# An antibody against a tryptophan patch on a CPCC domain protein

A tryptophan on a short helix stood out at this site on a bacterial cysteine-rich CPCC domain-containing protein. The starting binder, an antibody Fv, pressed both its VH and VL domains against that residue.

Target: MIIIQCPCCGYYTISVDETQDIIIDFCEVCGWQYDWVAQKYPDRIIGPNHISLNDAKKYYKIFGVCCEGLRKNDWRDPLPEEFPENNS

Starting design: VH: QITLKESGPTLVKPTQTLTLTCTVSGFSLTSNDVHWIRQPPGKALEWLGVILSNGLKQYNAAFMSRLTITKDNSKNQVVLTMNNMDPVDTATYYCARDGEDGVFLEYWGQGTLVTVSS VL: DIQMTQSPSSLSASVGDRVTITCKASQDINEFLAWYQQKPGKAPKLLIYDATSRHTGVPDRFSGSGYGTDFTFTISSLQPEDIATYFCQQYYDYPFTFGQGTKLEIK

Predicted complex (target, then binder):
């Protein structure tokens, strides 16, 4: 199993199987559902999160979750191993 | 000039594994995503999956139990492997590159017809 | 999965006619819809992306409209070379899905 960065919050919280297949997965920190299409269109509202990636990043920085309708208390803080500086 | 070309067998027996190679030119697999799509005779197109520039993949759930997409960036090749072929899998198989402005399918290969029969 | 339903399934029209094809999505897909033309034995050709944007080199007799769930593709004045099957595709969410197509013939 490989762990990759959540594109919204930047922590390493997204699980990919060992054949590099993308599975639909929620980031346990910010609630973002991984969606590579949203990364291609970062300023447009596309996909299951119903907010653009760039707006989700801004929302996360202010409220600790990726979008309106999520409650921070339902999501966890990042673990030390999930910080970008602890992954290469 | 951007091109994609599918190659591989045109006849496969039921239960066998299909392997198709998409050879690309005019763009880099390290900067672009490649999709596989098929079209059964007289039927709608079916999106099979994508391999991203970074090597991550996404498959259509209807096929994911028997579908594998891989690539070799240095050989400009994307490979589709589909296990346990059945006559209903008879189709023209295409590889395609998405567009600069989105994931709509801007550049298509010519397609290769794969017939699955005894 | 998001279902794409086209109508009509087939259409017969005269050269110079205005042709309209519709595509309905089973849920909101915003503007993330493409239209393709496919001639017999050939790969599809992208005509319209983002519901309304013509791809480079596509004649302006081809246009698209719509947002959300209801989309329309129009040929303003049918030409003999426009004989083909036309279909829509959504790219709002996985799996990407296609309409079943509309076969266009000249009377």
């Amino acid at each position: 199993m490989i762990i990759i960065q959540c594109p919204c919050c930047g922590y390493y919280t997204i699980s990919v199987d060992e054949t590099q297949d993308i599975i639909i997965d929620f980031c346990e920190v910010c609630g973002w559902q991984y969606d590579w299409v949203a990364q291609k269109y970062p300023d447009r509202i596309i996909g299951p999160n119903h907010i653009s990636l760039n707006d989700a990043k801004k929302y996360y920085k202010i409220f600790g979750v990726c979008c309106e309708g999520l409650r921070k208390n339902d999501w966890r803080d990042p673990l030390p191993e999930e910080f970008p500086e602890n992954n290469s | 000039q951007i091109t994609l070309k599918e190659s591989g067998p045109t006849l496969v027996k039921p239960t066998q594994t299909l392997t198709l190679t998409c050879t690309v030119s005019g763009f880099s697999l390290t900067s672009n995503d490649v999709h596989w799509i098929r079209q059964p005779p007289g039927k709608a197109l079916e999106w099979l999956g994508v391999i991203l520039s970074n090597g991550l993949k996404q498959y259509n759930a209807a096929f994911m139990s028997r579908l594998t997409i891989t690539k070799d960036n240095s050989k400009n090749q994307v490979v589709l492997t589909m296990n346990n072929m059945d006559p209903v899998d008879t189709a023209t198989y295409y590889c395609a590159r998405d567009g600069e402005d989105g994931v709509f399918l801007e550049y298509w290969g010519q397609g290769t017809l794969v017939t699955v029969s005894s | 999965d998001i279902q794409m339903t086209q109508s009509p399934s087939s259409l017969s029209a005269s050269v110079g006619d205005r042709v309209t094809i519709t595509c309905k999505a089973s849920q909101d897909i915003n503007e993330f819809l493409a239209w393709y033309q496919q001639k017999p034995g050939k790969a599809p050709k992208l005509l319209i992306y983002d519901a309304t944007s013509r791809h480079t080199g596509v004649p302006d007799r081809f246009s698209g409209s719509g947002y959300g769930t209801d989309f329309t593709f129009t040929i303003s004045s049918l030409q003999p070379e426009d004989i083909a099957t036309y279909f829509c595709q959504q790219y709002y969410d996985y799996p990407f899905t296609f309409g079943q197509g509309t076969k266009l013939e000249i009377k």

Every structure and effect described here came from computational prediction, and none was confirmed by experiment. Residues are numbered sequentially along each chain, without an antibody numbering scheme. Binder residues are marked VH or VL, and the others, including that tryptophan, Trp36, are the target's. Each trial edited the best design so far, called the template.

## CDR-L3 and CDR-H3

Trial 1 put glutamine in place of VL Tyr92. This CDR-L3 tyrosine lay against the target's Ile46 and Gly47, hydrogen bonding to the Gly47 backbone and to His50. The edit left a far weaker predicted binder. The complex could not be modelled with confidence, but losing a broad ring against the target's loop was a plausible cause.

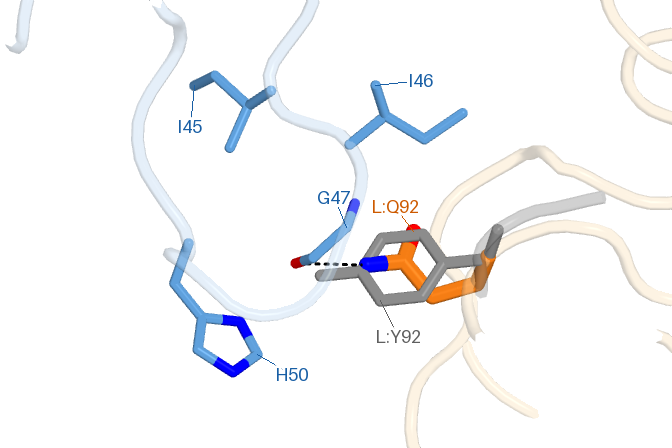
Glutamine in place of VL Tyr92 near Ile46, Gly47 and His50, with the old side chain gray, the new one orange and target residues blue. The close-ups each come from a single predicted structure, whose polar contacts are dashed; only those that persist from model to model count as bonds in the text.

Trial 2 put tryptophan in place of VH Val103, a CDR-H3 residue that touched Trp36 and Val37 and hydrogen bonded through its backbone to Tyr41. This greatly weakened predicted binding. No reliable pose emerged, perhaps because the large indole could not fit where valine met the helix.

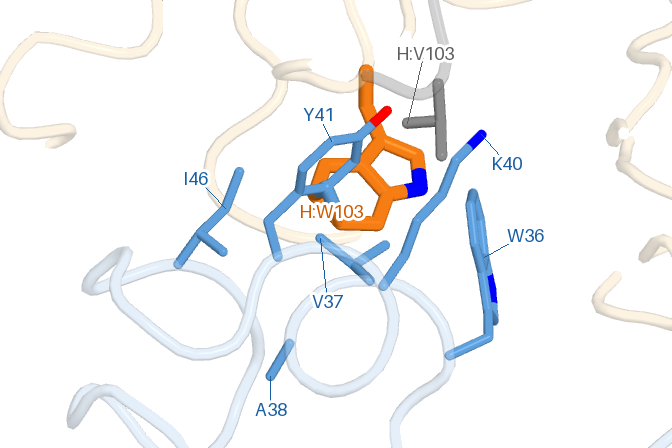
Tryptophan in place of VH Val103, beside the target's Trp36, Val37, Lys40 and Tyr41.

Trial 3 tried threonine in place of VL Tyr92, the ring beside Ile46, Gly47 and His50. The change sharply reduced computed affinity, and the binder's placement was uncertain. Like glutamine, threonine can hydrogen bond, so polarity alone seemed a poor substitute for tyrosine's reach and flat surface.

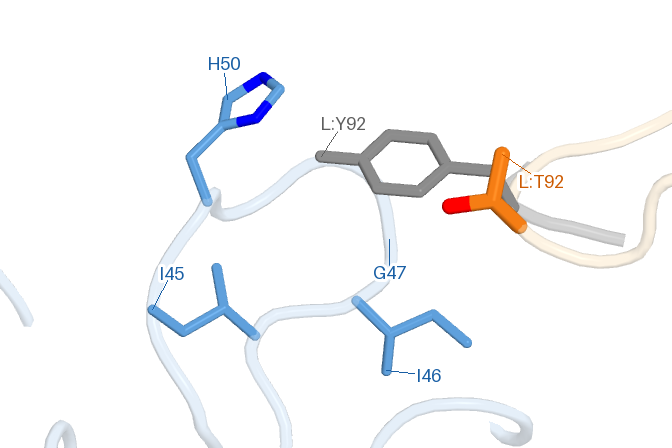
Threonine in place of VL Tyr92, beside the target's Ile46, Gly47 and His50.

## CDR-H2 and the CDR-L1 contact with Arg44

Trial 4 put asparagine in place of VH Gln58, which only grazed Ile22 and Trp36 from CDR-H2. The result was a much weaker binder in the prediction, with no trustworthy pose. The edit merely shortened the side chain by one carbon, and the faint original contacts did not explain so large a loss.

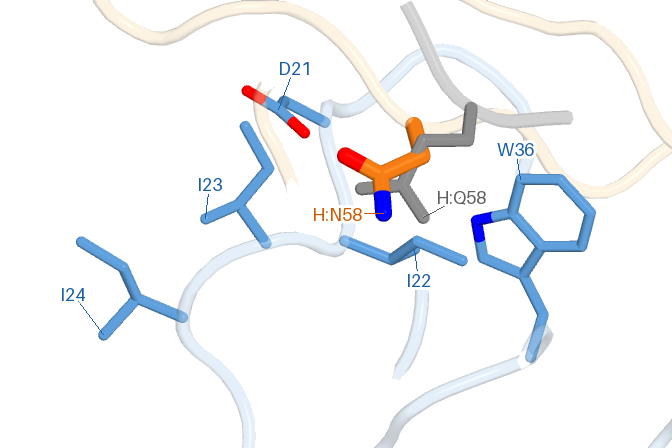
Asparagine in place of VH Gln58, near the target's Asp21, Ile22 and Trp36.

Trial 5 combined tyrosine in place of VL Glu31 with asparagine in place of VL Tyr92. The CDR-L1 glutamate rested against Arg44 in a salt bridge, while the original tyrosine covered Ile46 and Gly47. The pair severely weakened modelled binding and left the new contacts unresolved. Losing either the charge or the ring could have been responsible.

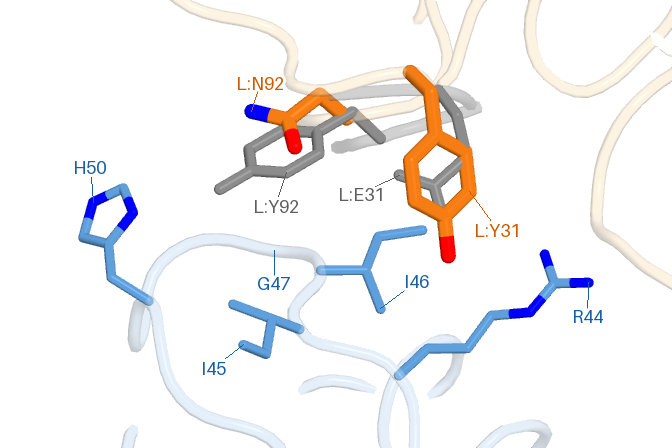
Tyrosine in place of VL Glu31 and asparagine in place of VL Tyr92, near the target's Arg44, Ile46, Gly47 and His50.

Trial 6 put aspartate in place of VL Glu31, that same partner of Arg44. Predicted affinity fell steeply, and no dependable complex was obtained. Since aspartate kept the negative charge, the salt bridge may have needed glutamate's extra length.

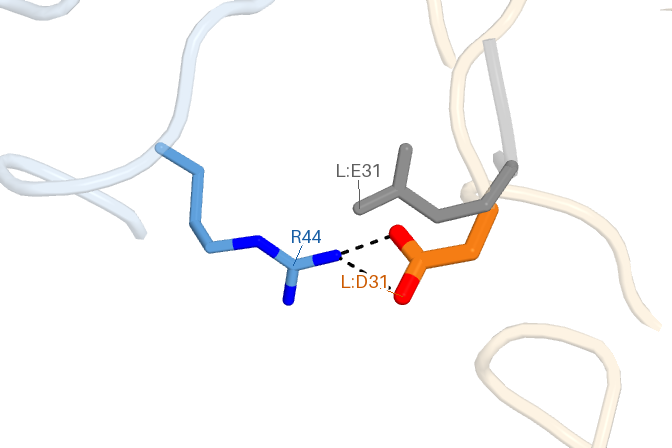
Aspartate in place of VL Glu31, beside the target's Arg44.

## Around the turn of CDR-H2

Trial 7 put arginine in place of VH Lys57, which hydrogen bonded to the backbones of Thr19 and Gln20. This left an about equally good predicted binder, and the template kept its lysine. Arginine preserved the Thr19 bond and leaned on that residue, but lost the Gln20 bond. The two long, positive side chains appeared roughly interchangeable.

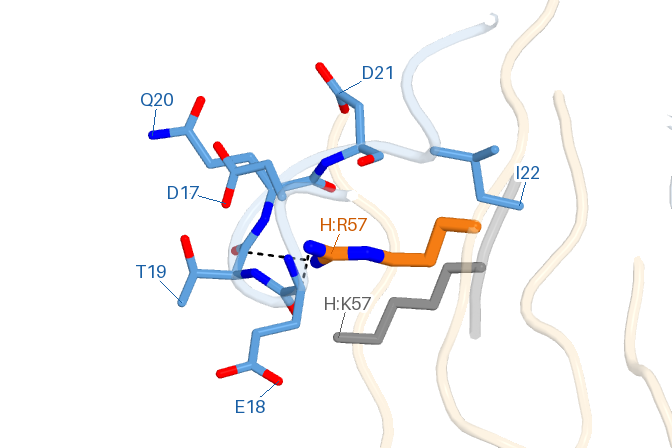
Arginine in place of VH Lys57, near the target's Thr19, Gln20 and Asp21.

Trial 8 put aspartate in place of VH Asn54, which had no consistent contact with the target. The edit improved predicted binding and entered the template. Aspartate made no lasting contact either. Elsewhere, VL Phe32 settled against Tyr41 and the VH Asp101 backbone lost its bond to that residue, but both shifts had also occurred in trial 7 without benefit. The contacts therefore left the gain unexplained, although a longer-range effect of the new charge was possible.

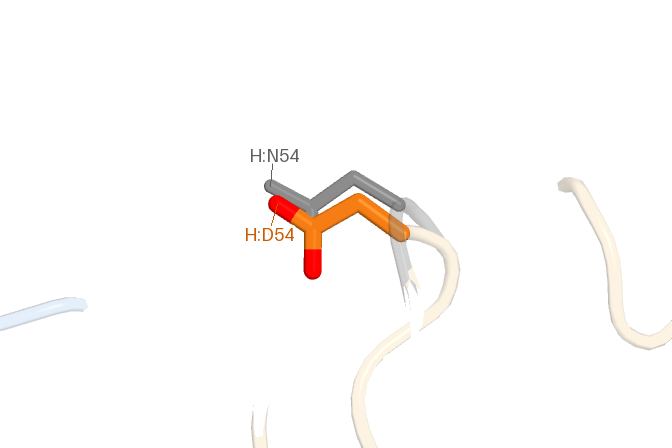
Aspartate in place of VH Asn54, with no target residue close enough to be drawn.

## CDR-H3 beside Tyr41

Trial 9 paired proline in place of VH Val103 with serine in place of VL Asp93. In this template the valine touched Trp36, Val37, Lys40 and Tyr41, and the CDR-L3 aspartate rested on Pro48. Together the edits reduced computed affinity, and neither was kept. Proline touched only Val37 and Tyr41 and lost the backbone bond to Tyr41, as might be expected of a residue with no amide hydrogen. Serine just brushed Gly47 and Pro48. New backbone bonds from elsewhere in CDR-H3 apparently did not compensate, though the cost could not be assigned to either edit.

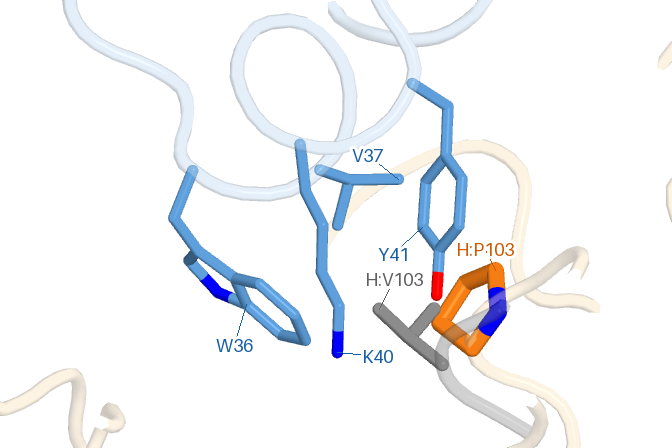
Proline in place of VH Val103, beside the target's Trp36, Val37, Lys40 and Tyr41.

Trial 10 put glutamate in place of VH Gly102 and glutamine in place of VL His55. The glycine scarcely reached Tyr41, and the histidine, in CDR-L2, had no regular target partner. The pair made a stronger predicted binder, and both edits were carried forward. Glutamate lay against Tyr41 and hydrogen bonded to it, while its backbone bonded to Lys40. The glutamine formed no stable contact. A fuller grip on the helix was a plausible explanation, but neither edit was tested alone.

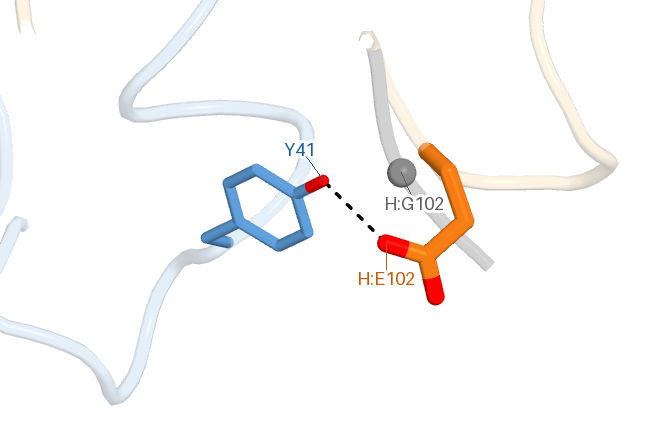
Glutamate in place of VH Gly102, beside the target's Tyr41.

## The Trp36 helix and its flanks

Trial 11 combined lysine in place of VH Tyr59 with glutamine in place of VL Tyr92. By then the CDR-H2 tyrosine only skimmed Gln20, whereas the CDR-L3 tyrosine covered Ile46, Gly47 and His50. The combination weakened modelled binding and was dropped. Lysine formed a salt bridge with Asp21. Glutamine retained the hydrogen bonds to Gly47 but lost the packing and the bond to His50. Given trial 1, the missing ring probably outweighed any benefit from the new charge pair.

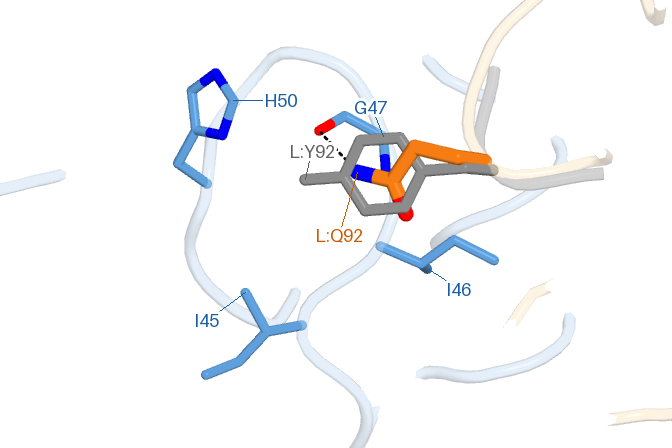
Glutamine in place of VL Tyr92, near the target's Ile45, Ile46, Gly47 and His50.

Trial 12 put isoleucine in place of VH Val103, which nestled among Trp36, Val37, Lys40 and Tyr41. The change brought a large drop in predicted affinity. Isoleucine lost the packing with Trp36 and Lys40 and the backbone bond to Tyr41, and neighboring VH Glu102 lost its bond to Lys40. One extra carbon seemed enough to unseat this part of the loop.

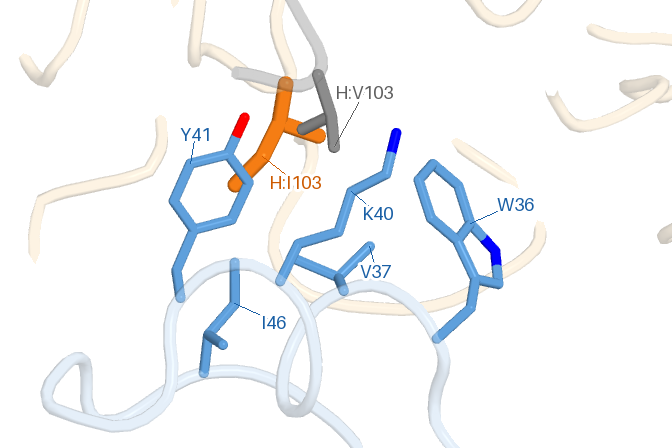
Isoleucine in place of VH Val103, among the target's Trp36, Val37, Lys40 and Tyr41.

Trial 13 put serine in place of VH Leu56, a CDR-H2 residue resting on Val16 in a target strand. It left the design a far weaker binder by computation. Serine made only a glancing contact with Asp21, suggesting that leucine's hydrophobic cover of Val16 had been important.

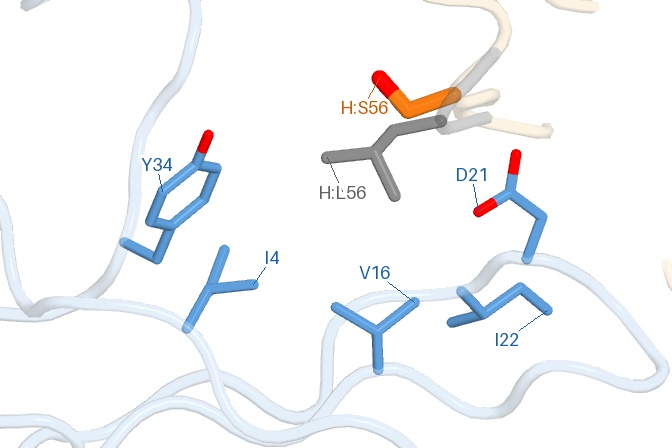
Serine in place of VH Leu56, near the target's Ile4, Val16, Asp21 and Tyr34.

Trial 14 put arginine in place of VL Tyr94, which leaned on Trp36 from CDR-L3. This improved predicted binding, and the arginine joined the template. It formed a salt bridge with Asp35 and lay along Val37, while VH Gln58 gained a hydrogen bond to Trp36. Arginine probably suited the spot because its long stem could pack while its charged tip reached the acid.

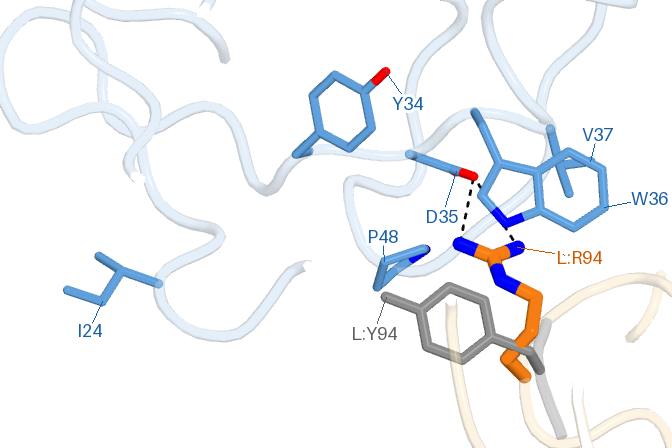
Arginine in place of VL Tyr94, beside the target's Asp35, Trp36 and Val37.

Trial 15 put tyrosine in place of VH Val103, still seated against Trp36, Val37, Lys40 and Tyr41. The variant had much lower computed affinity. Tyrosine reached Ile46 and hydrogen bonded to Arg44, but gave up Trp36, Lys40 and the backbone bond to Tyr41. VH Glu102 traded its hydrogen bonds to Lys40 and Tyr41 for a salt bridge with Arg44. The new contacts apparently could not repay a poorer fit against the helix.

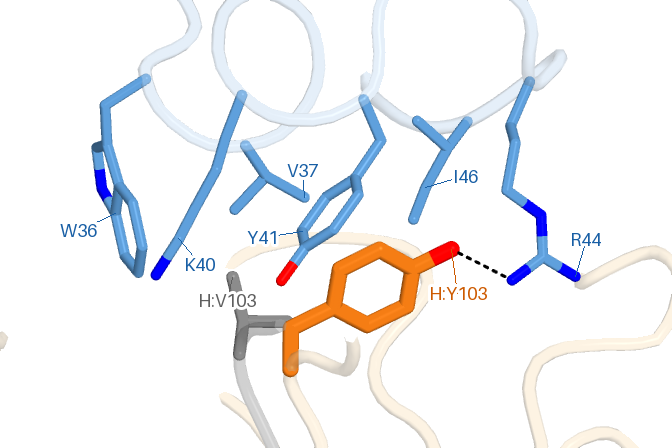
Tyrosine in place of VH Val103, with the target's Trp36, Lys40, Tyr41, Arg44 and Ile46.

## The whole interface

The best design was the template from trial 14, predicted to bind far better than the start. It carried aspartate in place of VH Asn54, glutamate in place of VH Gly102, glutamine in place of VL His55 and arginine in place of VL Tyr94.

Final design: VH: QITLKESGPTLVKPTQTLTLTCTVSGFSLTSNDVHWIRQPPGKALEWLGVILSDGLKQYNAAFMSRLTITKDNSKNQVVLTMNNMDPVDTATYYCARDGEDEVFLEYWGQGTLVTVSS VL: DIQMTQSPSSLSASVGDRVTITCKASQDINEFLAWYQQKPGKAPKLLIYDATSRQTGVPDRFSGSGYGTDFTFTISSLQPEDIATYFCQQYYDRPFTFGQGTKLEIK

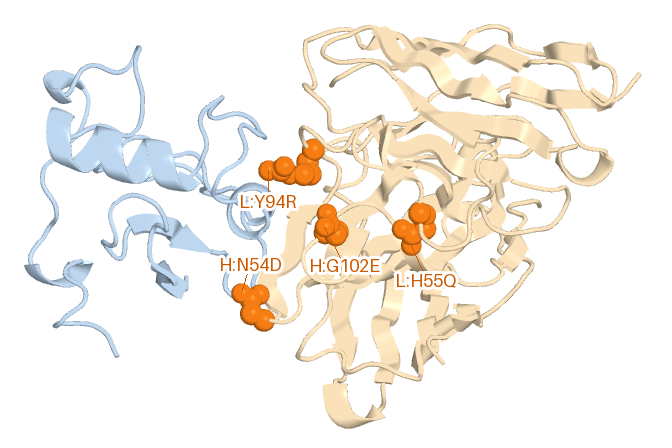
The final complex, with the target pale blue, the binder pale orange and side chains that differ from the start as orange spheres.

The predictions favored a closely fitted hydrophobic center. VH Val50, VH Leu52 and VL Phe96 surrounded Trp36, and a small, branched valine at VH 103 sat against the helix. On the flanks, they favored leucine at VH 56 over Val16 and tyrosine at VL 92 over Ile46, Gly47 and His50.

Around that center, the favored design matched the target's charges: VH Asp33 and VH Asp98 with Lys40, VL Glu31 and VL Asp50 with Arg44, and VL Arg94 with Asp35. Glutamate at VH 102, beside Tyr41, was favored in company with VL Gln55, and aspartate at VH 54 helped without a steady contact. VH 57 accepted lysine or arginine.

The predictions argued against enlarging VH Val103, even to isoleucine, and against trading VH Leu56 or VL Tyr92 for smaller polar residues. They also disfavored shortening VL Glu31 or VH Gln58, where keeping the same chemical group was not enough.